Minibinder mutations against Csl4

A phenylalanine, set on a strand among aliphatic side chains and flanked by lysine-bearing loops, marks this site on the exosome complex component Csl4 of Schizosaccharomyces pombe. All structures and outcomes here are computed predictions, untested by experiment.

Target sequence: MNLVLPGQVVARGAPNGEGTVKRGDYIISTRTGIFDPEKNSVTYPRKVEETAVLPNVGSIVLARVSRINARQATVNISVVDDVCTKDEFQGVIHVQDIRATEKNKVKVQNSFRPGDIVRALVISLGDGSSYFLTTARNDLGVIFAQSSETGEQMFPVDYQHMQTKSGYTEMRKCAKPILDE

Starting binder, 64 residues: MYKEELDEILEEFKSGKIPLMQLLAKSLKLMRKAARESDDKSEDNWARLNYYVYEKIADAVKEQ

The predicted pose of the binder on its target:
Amino acid sequence: MNLVLPGQVVARGAPNGEGTVKRGDYIISTRTGIFDPEKNSVTYPRKVEETAVLPNVGSIVLARVSRINARQATVNISVVDDVCTKDEFQGVIHVQDIRATEKNKVKVQNSFRPGDIVRALVISLGDGSSYFLTTARNDLGVIFAQSSETGEQMFPVDYQHMQTKSGYTEMRKCAKPILDE
Amino acid sequence: MYKEELDEILEEFKSGKIPLMQLLAKSLKLMRKAARESDDKSEDNWARLNYYVYEKIADAVKEQ
Repeated sequence: MNLVLPGQVVARGAPNGEGTVKRGDYIISTRTGIFDPEKNSVTYPRKVEETAVLPNVGSIVLARVSRINARQATVNISVVDDVCTKDEFQGVIHVQDIRATEKNKVKVQNSFRPGDIVRALVISLGDGSSYFLTTARNDLGVIFAQSSETGEQMFPVDYQHMQTKSGYTEMRKCAKPILDE
Repeated sequence: MYKEELDEILEEFKSGKIPLMQLLAKSLKLMRKAARESDDKSEDNWARLNYYVYEKIADAVKEQ
């Protein structure tokens, strides 16, 4: 295995290839990767490295609910636009942002519970400590939860209910995986 | 086929290569793709797809 580092001399007296530069008579790697002596190239394995991604207005995120009260759910964001992040970010879903309709009937405790995994949209960069999120779309809301009664995994069955394999149901604001482009 | 792709993602999770949140992200992306590519756009087909995918995820999580 010919693993090389940036700045490492890998060859002499030949044209450089991909991922290298020629300095005088030396061929020097410009990246970390695997050296191919036939092509004088340094290529990176086709793994995509995890990068630092920040939530932005319009981002779709996955987050775990950490706590709730009557006004809002607080969540920890760890996936942004399908990319798992190195750092977690705090988010808030205010009760008025849980559903698009019948907002006066929405209760936070019937929508989210600590430990739930929620798909949400970033609507504001917030107040400097928390991003503001919404689940007021059919494809946003709880995607993964355990029953508070049985500990079993639950599946969304409609906008307001999740169900265990045994048929036990609990209320949540569910994400319906809708074909919405 | 989305079923084969899902099995690959599940094996990554079971082997410890990816964490739960990444399993969920990849599986949701796959579910949306499968739904877009399906000729059947009915609520019933959507429900079958949803149930199949989440049941497989729940089984994999239980095995951990």

At the start, binder helix 2 lies across the target's Leu62, Val79 and Ile117, helix 3 runs past its Pro177 and Phe155, and both reach that phenylalanine, Phe144. All mutations are in the binder, and each candidate is compared with the incumbent, the best design so far.

1. Is the Tyr51Lys, Ala58Ile candidate a poorer binder than the start? No, it is predicted to be far better, and becomes the incumbent. On helix 3, Ala58 meets only the target's Gln153, whereas isoleucine also reaches Phe144, Phe155 and Lys165. Lys51 grazes target Phe155, replacing a tyrosine with no steady contact. Filling a largely hydrophobic hollow at 58 plausibly explains the gain, though neither mutation is tried alone.

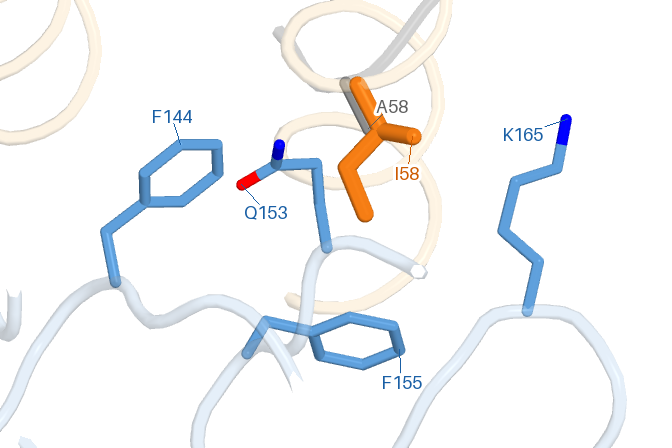
Ala58Ile, with the old side chain gray, the new one orange, and target Phe144, Gln153, Phe155 and Lys165 blue. The close-ups each come from a single predicted structure, whose polar contacts are dashed; only those that persist from model to model count as bonds in the text.

2. What are Leu20Phe and Met21Leu likely to do to binding? Next to nothing is predicted, so the incumbent stays. Both helix 2 positions keep their target partners: Phe144 for 20, and Leu62, Ala63 and Ile117 for 21. These nonpolar surfaces seem to accept more than one hydrophobic shape.

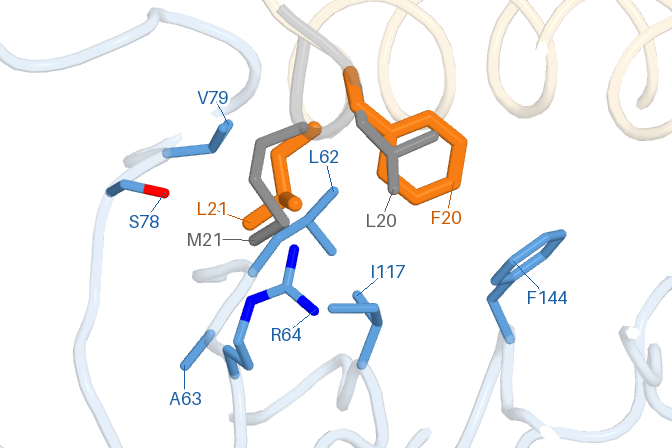
Leu20Phe and Met21Leu with target Leu62, Ala63, Ile117 and Phe144.

3. Are Ala35Ile and Trp46Tyr deleterious to binding? No; the pair is predicted to be advantageous and is carried forward. On helix 2, Ile35 brushes target Pro177 and Ile178, where alanine has no lasting contact. On helix 3, position 46 trades a faint touch on target Pro177 for one on Ile178, while binder Asn50 settles against that proline. Such light contacts do not clearly explain the gain.

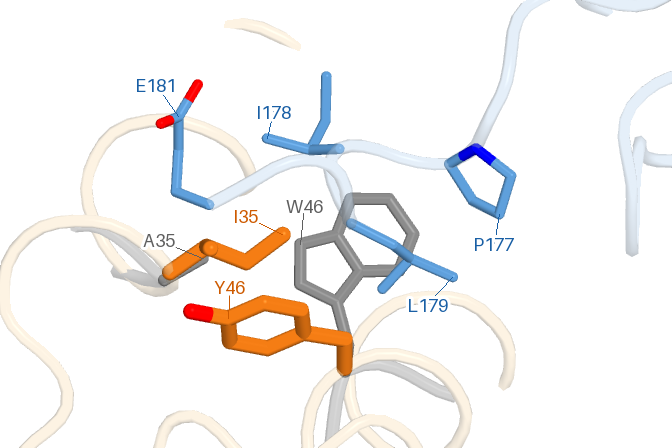
Ala35Ile and Trp46Tyr with target Pro177, Ile178 and Leu179.

4. Do Tyr46Trp and Ala47Lys compromise binding relative to the incumbent? No, the candidate roughly matches it in the prediction and is not kept. Tryptophan rests against target Lys176 and Pro177, a fuller contact than tyrosine makes, but binder Asn50 leaves the proline, perhaps cancelling the benefit. Lys47, also on helix 3, adds only a glancing contact with target Val157.

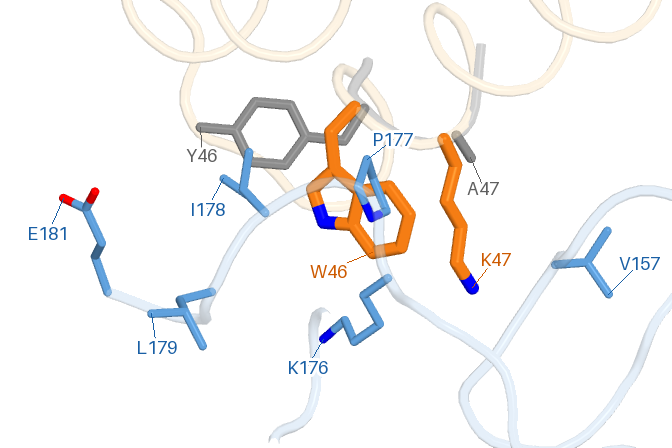
Tyr46Trp and Ala47Lys with target Val157, Lys176 and Pro177.

5. Should Gln22Met and Tyr46Trp go into an affinity-maturation round? They are optional; modelled binding seems unaffected, and the incumbent stands. On helix 2, methionine keeps glutamine's contact with target Cys84 and adds Val79, a suitably nonpolar neighbor. Tryptophan covers target Val157, Lys176 and Pro177, again as binder Asn50 loses the proline. Broader contact need not mean a better design.

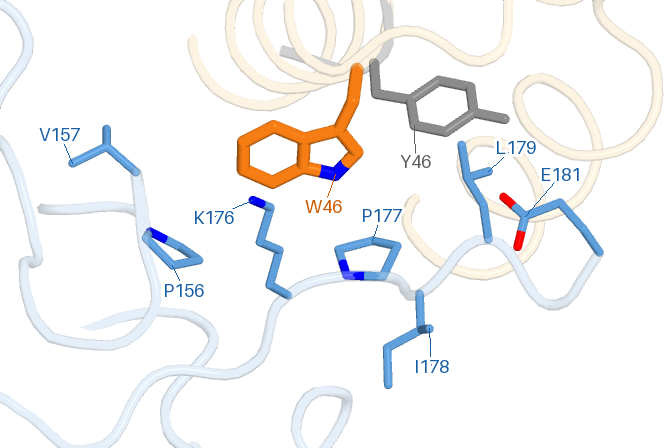
Tyr46Trp with target Val157, Lys176 and Pro177.

6. Is the Gln22Met, Ala47Lys candidate a poorer binder than the incumbent? No, it is computed to be about equivalent, and is set aside. Met22 extends beyond target Cys84 to Val79 and Asp82, while neither alanine nor lysine at 47 holds a steady contact. Each mutation has now appeared in two neutral pairs, suggesting that neither matters much alone.

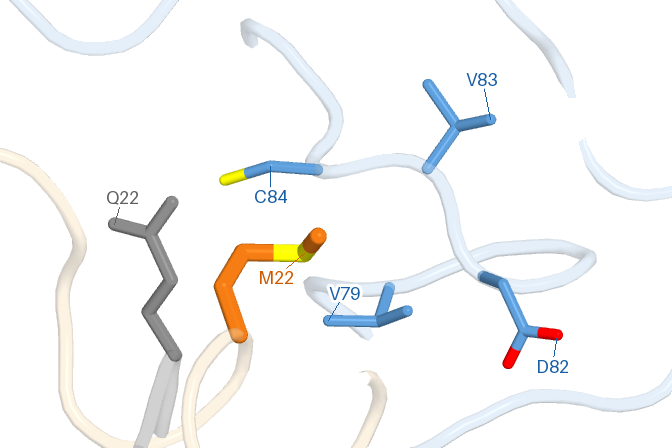
Gln22Met with target Val79, Asp82, Val83 and Cys84.

7. Are Gln22Met, Asp44Glu, Tyr46Trp and Lys62Asn deleterious together? No; they give a slight predicted advantage, and all pass into the new incumbent. Met22 again adds target Val79, and Trp46 lies against target Val157, Lys176 and Pro177, now also hydrogen bonding to the proline's backbone. Elsewhere on helix 3, position 44 stays out of contact and Asn62 newly skims target Gln153. Only these last two mutations separate this candidate from the fifth, so they may tip the balance, though their contacts hardly show how.

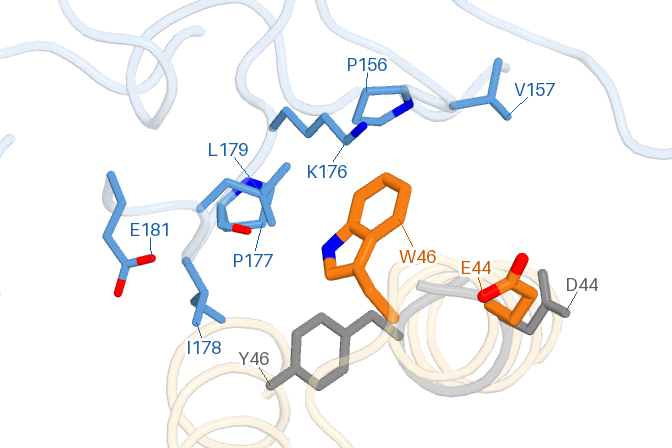
Tyr46Trp and Asp44Glu with target Val157, Lys176 and Pro177.

8. Do Met1Asp and Ile35Tyr compromise binding? No, predicted binding is level with the incumbent, which remains. Position 1, in the binder's terminal loop, engages nothing on the target either way. Ile35 has no steady partner in this incumbent, whereas tyrosine reaches target Leu179. The salt bridge from binder Glu43 to target Lys176 disappears, possibly offsetting that contact.

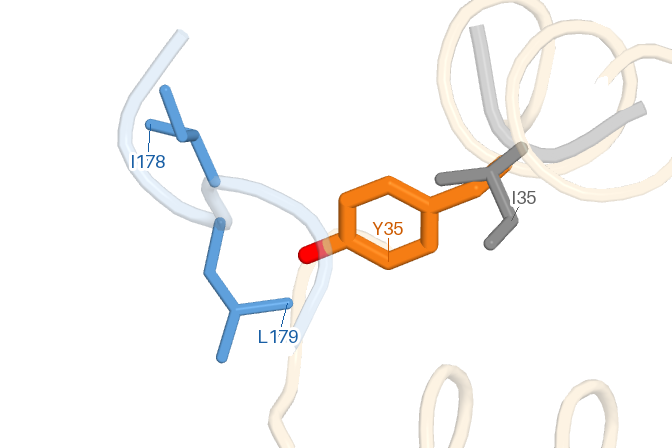
Ile35Tyr with target Ile178 and Leu179.

9. Should Asn50Val and Glu55Phe be taken into affinity maturation? No; they are predicted to undermine binding. On helix 3, Asn50 hydrogen bonds to the backbone of target Pro156, which valine's side chain cannot do; it merely brushes Pro156 and Pro177. Phe55 keeps glutamate's contact with target Lys165 and adds Phe155, but binder Ile58 loses its hold on that ring. Either mutation could be responsible.

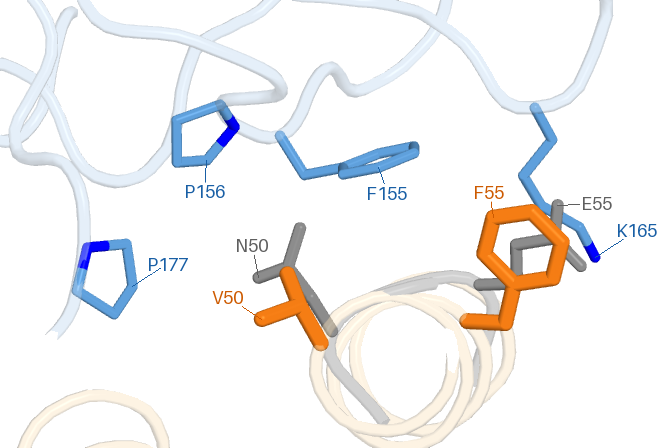
Asn50Val and Glu55Phe with target Phe155, Pro156, Lys165 and Pro177.

10. Is the Ile58Thr, Val61Tyr candidate a poorer binder than the incumbent? Yes, it is modelled as poorer. Smaller and more polar than isoleucine, threonine keeps target Lys165 but gives up Phe144, Gln153 and Phe155. A helical turn away, Tyr61 leans on target Phe144 and Gln153, which valine only skims, while binder Tyr54 loses target Ile143 and Phe144. This fits a need for hydrophobic bulk at 58, although the large Tyr61 may also shift the binder.

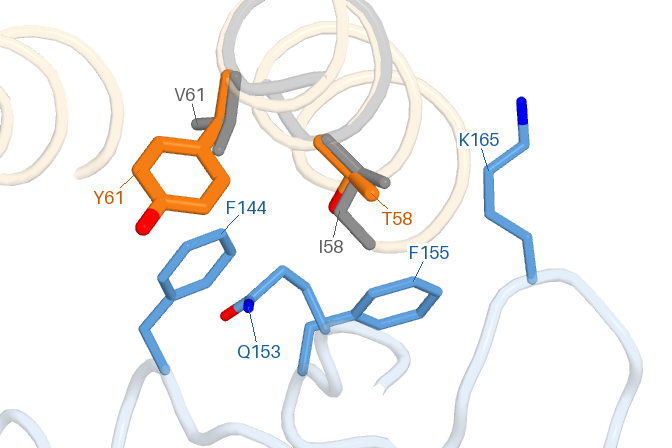
Ile58Thr and Val61Tyr with target Phe144, Gln153, Phe155 and Lys165, the old binder overlaid on the new pose.

11. What are Met22Lys and Tyr54Met likely to do to binding? They are expected to diminish it. From helix 3, Tyr54 nestles among target Ile143, Phe144, Phe155 and Pro156 and hydrogen bonds to the Ile143 backbone. Methionine, with neither ring nor hydroxyl, retains only Phe155. Lys22 keeps target Cys84 and exchanges Val79 for a hydrogen bond to the Asp82 backbone. Losing the tyrosine looks the likelier cause, since polar glutamine is tolerated at 22.

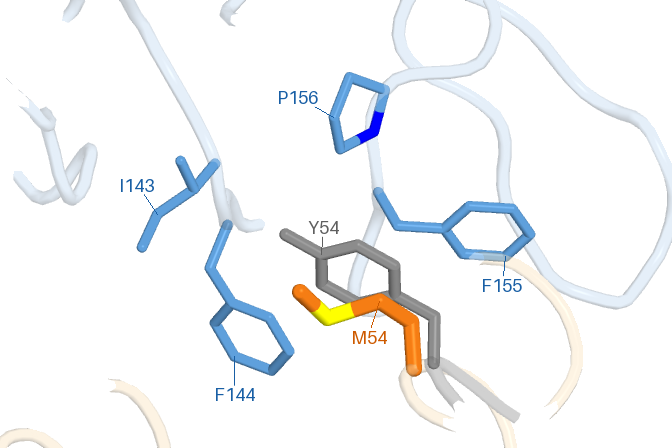
Tyr54Met with target Ile143, Phe144, Phe155 and Pro156.

12. Are Leu20Ala, Glu43Val, Trp46Leu and Val61Leu deleterious to binding? Yes, severely so in the prediction. The candidate cannot be placed reliably on the target, so its contacts are unknown. In the incumbent, Leu20 sits against target Phe144, Glu43 pairs with target Lys176, Trp46 covers the target's Pro177 region, and Val61 makes only light contact. Weakening several supports at once may explain the large drop.

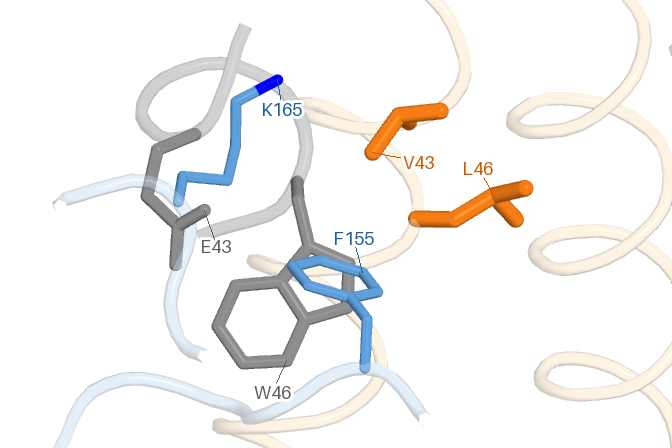
Trp46Leu and Glu43Val with target Phe155 and Lys165, the old binder overlaid on the new pose.

13. Do Met21His and Trp46Glu compromise binding relative to the incumbent? Yes, computed binding is worse. Histidine leaves methionine's nonpolar patch of target Leu62, Ala63 and Ile117 for Ser78, Val79, Cys84 and a hydrogen bond to Thr32. Glutamate forfeits tryptophan's contacts and only grazes target Ile178 and Leu179. The binder shifts, its Leu20 losing target Phe144. Both polar replacements plausibly suit these surfaces poorly, but their effects cannot be separated.

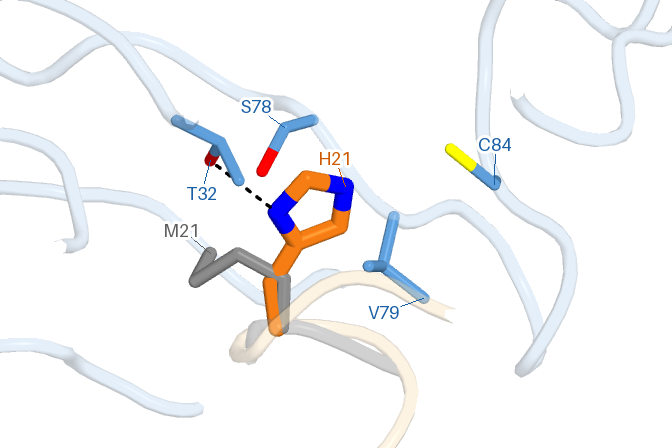
Met21His with target Thr32, Ser78, Val79 and Cys84, the old binder overlaid on the new pose.

14. Do Leu28Gly, Ile35Tyr, Arg48Glu and Asn50Val belong in an affinity-maturation round? No; they seem to weaken modelled binding. Glycine on helix 2 drops leucine's contact with target Ile143, Tyr35 again finds target Leu179, and position 48 on helix 3 has no steady partner either way. Val50 rests on target Pro177 but lacks asparagine's hydrogen bond to Pro156. Both candidates carrying Asn50Val fare worse, which casts suspicion on it without isolating it.

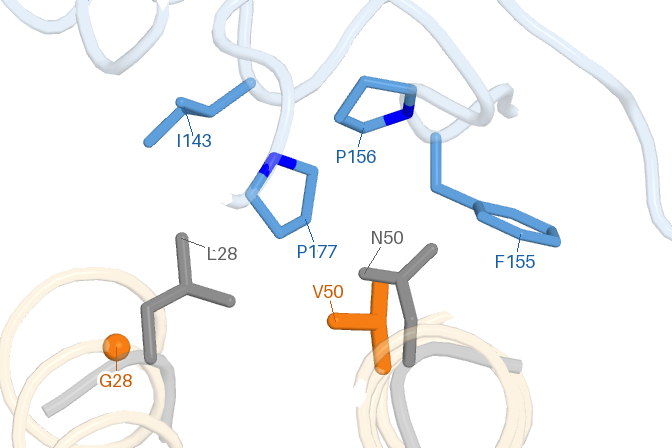
Asn50Val and Leu28Gly with target Ile143, Phe155, Pro156 and Pro177.

15. Is the Pro19Asp, Leu28Gly, Trp46Gln, Lys51Arg candidate a poorer binder? No, it is predicted to be about equivalent, and the incumbent holds. Loop residue 19 loses a faint contact with target Cys84, and Gly28 again lets go of target Ile143. Gln46 moves from tryptophan's site to target Ile178 and hydrogen bonds to the Leu179 backbone. Arg51 presses on target Phe155, which lysine only brushes, and hydrogen bonds to Gln163 and the Lys165 backbone. These new bonds may compensate for the losses.

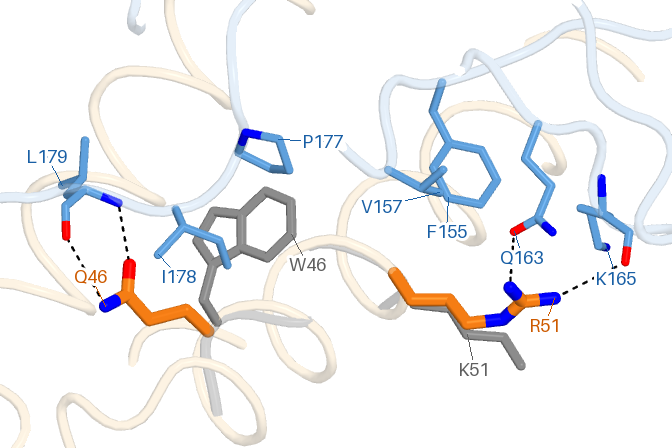
Trp46Gln and Lys51Arg with target Phe155, Gln163, Lys165, Ile178 and Leu179.

The best design overall is candidate 7, predicted to bind far better than the start, with a confidently modelled interface. It carries Gln22Met, Ala35Ile, Asp44Glu, Tyr51Lys, Ala58Ile and Lys62Asn, with position 46 back to tryptophan.

Final binder: MYKEELDEILEEFKSGKIPLMMLLAKSLKLMRKAIRESDDKSEENWARLNKYVYEKIIDAVNEQ

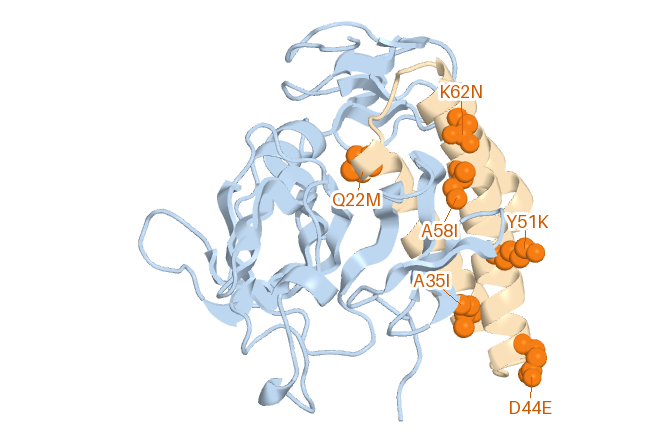
The final complex, with the target pale blue, the binder pale orange, and side chains that differ from the start as orange spheres.

What does this target want from a binder? The predictions favor hydrophobic cover for its Phe144 and Phe155, centered on isoleucine at binder position 58 and tyrosine at 54, with Leu20, Leu24 and Ile57 alongside. The target's Leu62, Ala63 and Ile117 patch suits methionine or leucine at 21, and phenylalanine appears acceptable at 20.

They also favor hydrogen bonds to the target backbone, supplied by binder Tyr54, Asn50 and Trp46, although tyrosine or glutamine can serve at 46 in some combinations. At the rim, binder Arg32, Glu43 and Asp59 form salt bridges with target Asp82, Lys176 and Lys165, respectively, whose separate worth is untested.

The predictions argue against threonine at 58, methionine at 54, valine at 50, histidine at 21, and glutamate or leucine at 46, though each is seen only alongside other mutations. Giving up hydrophobic bulk on both helices together with a salt bridge accompanies the largest predicted loss.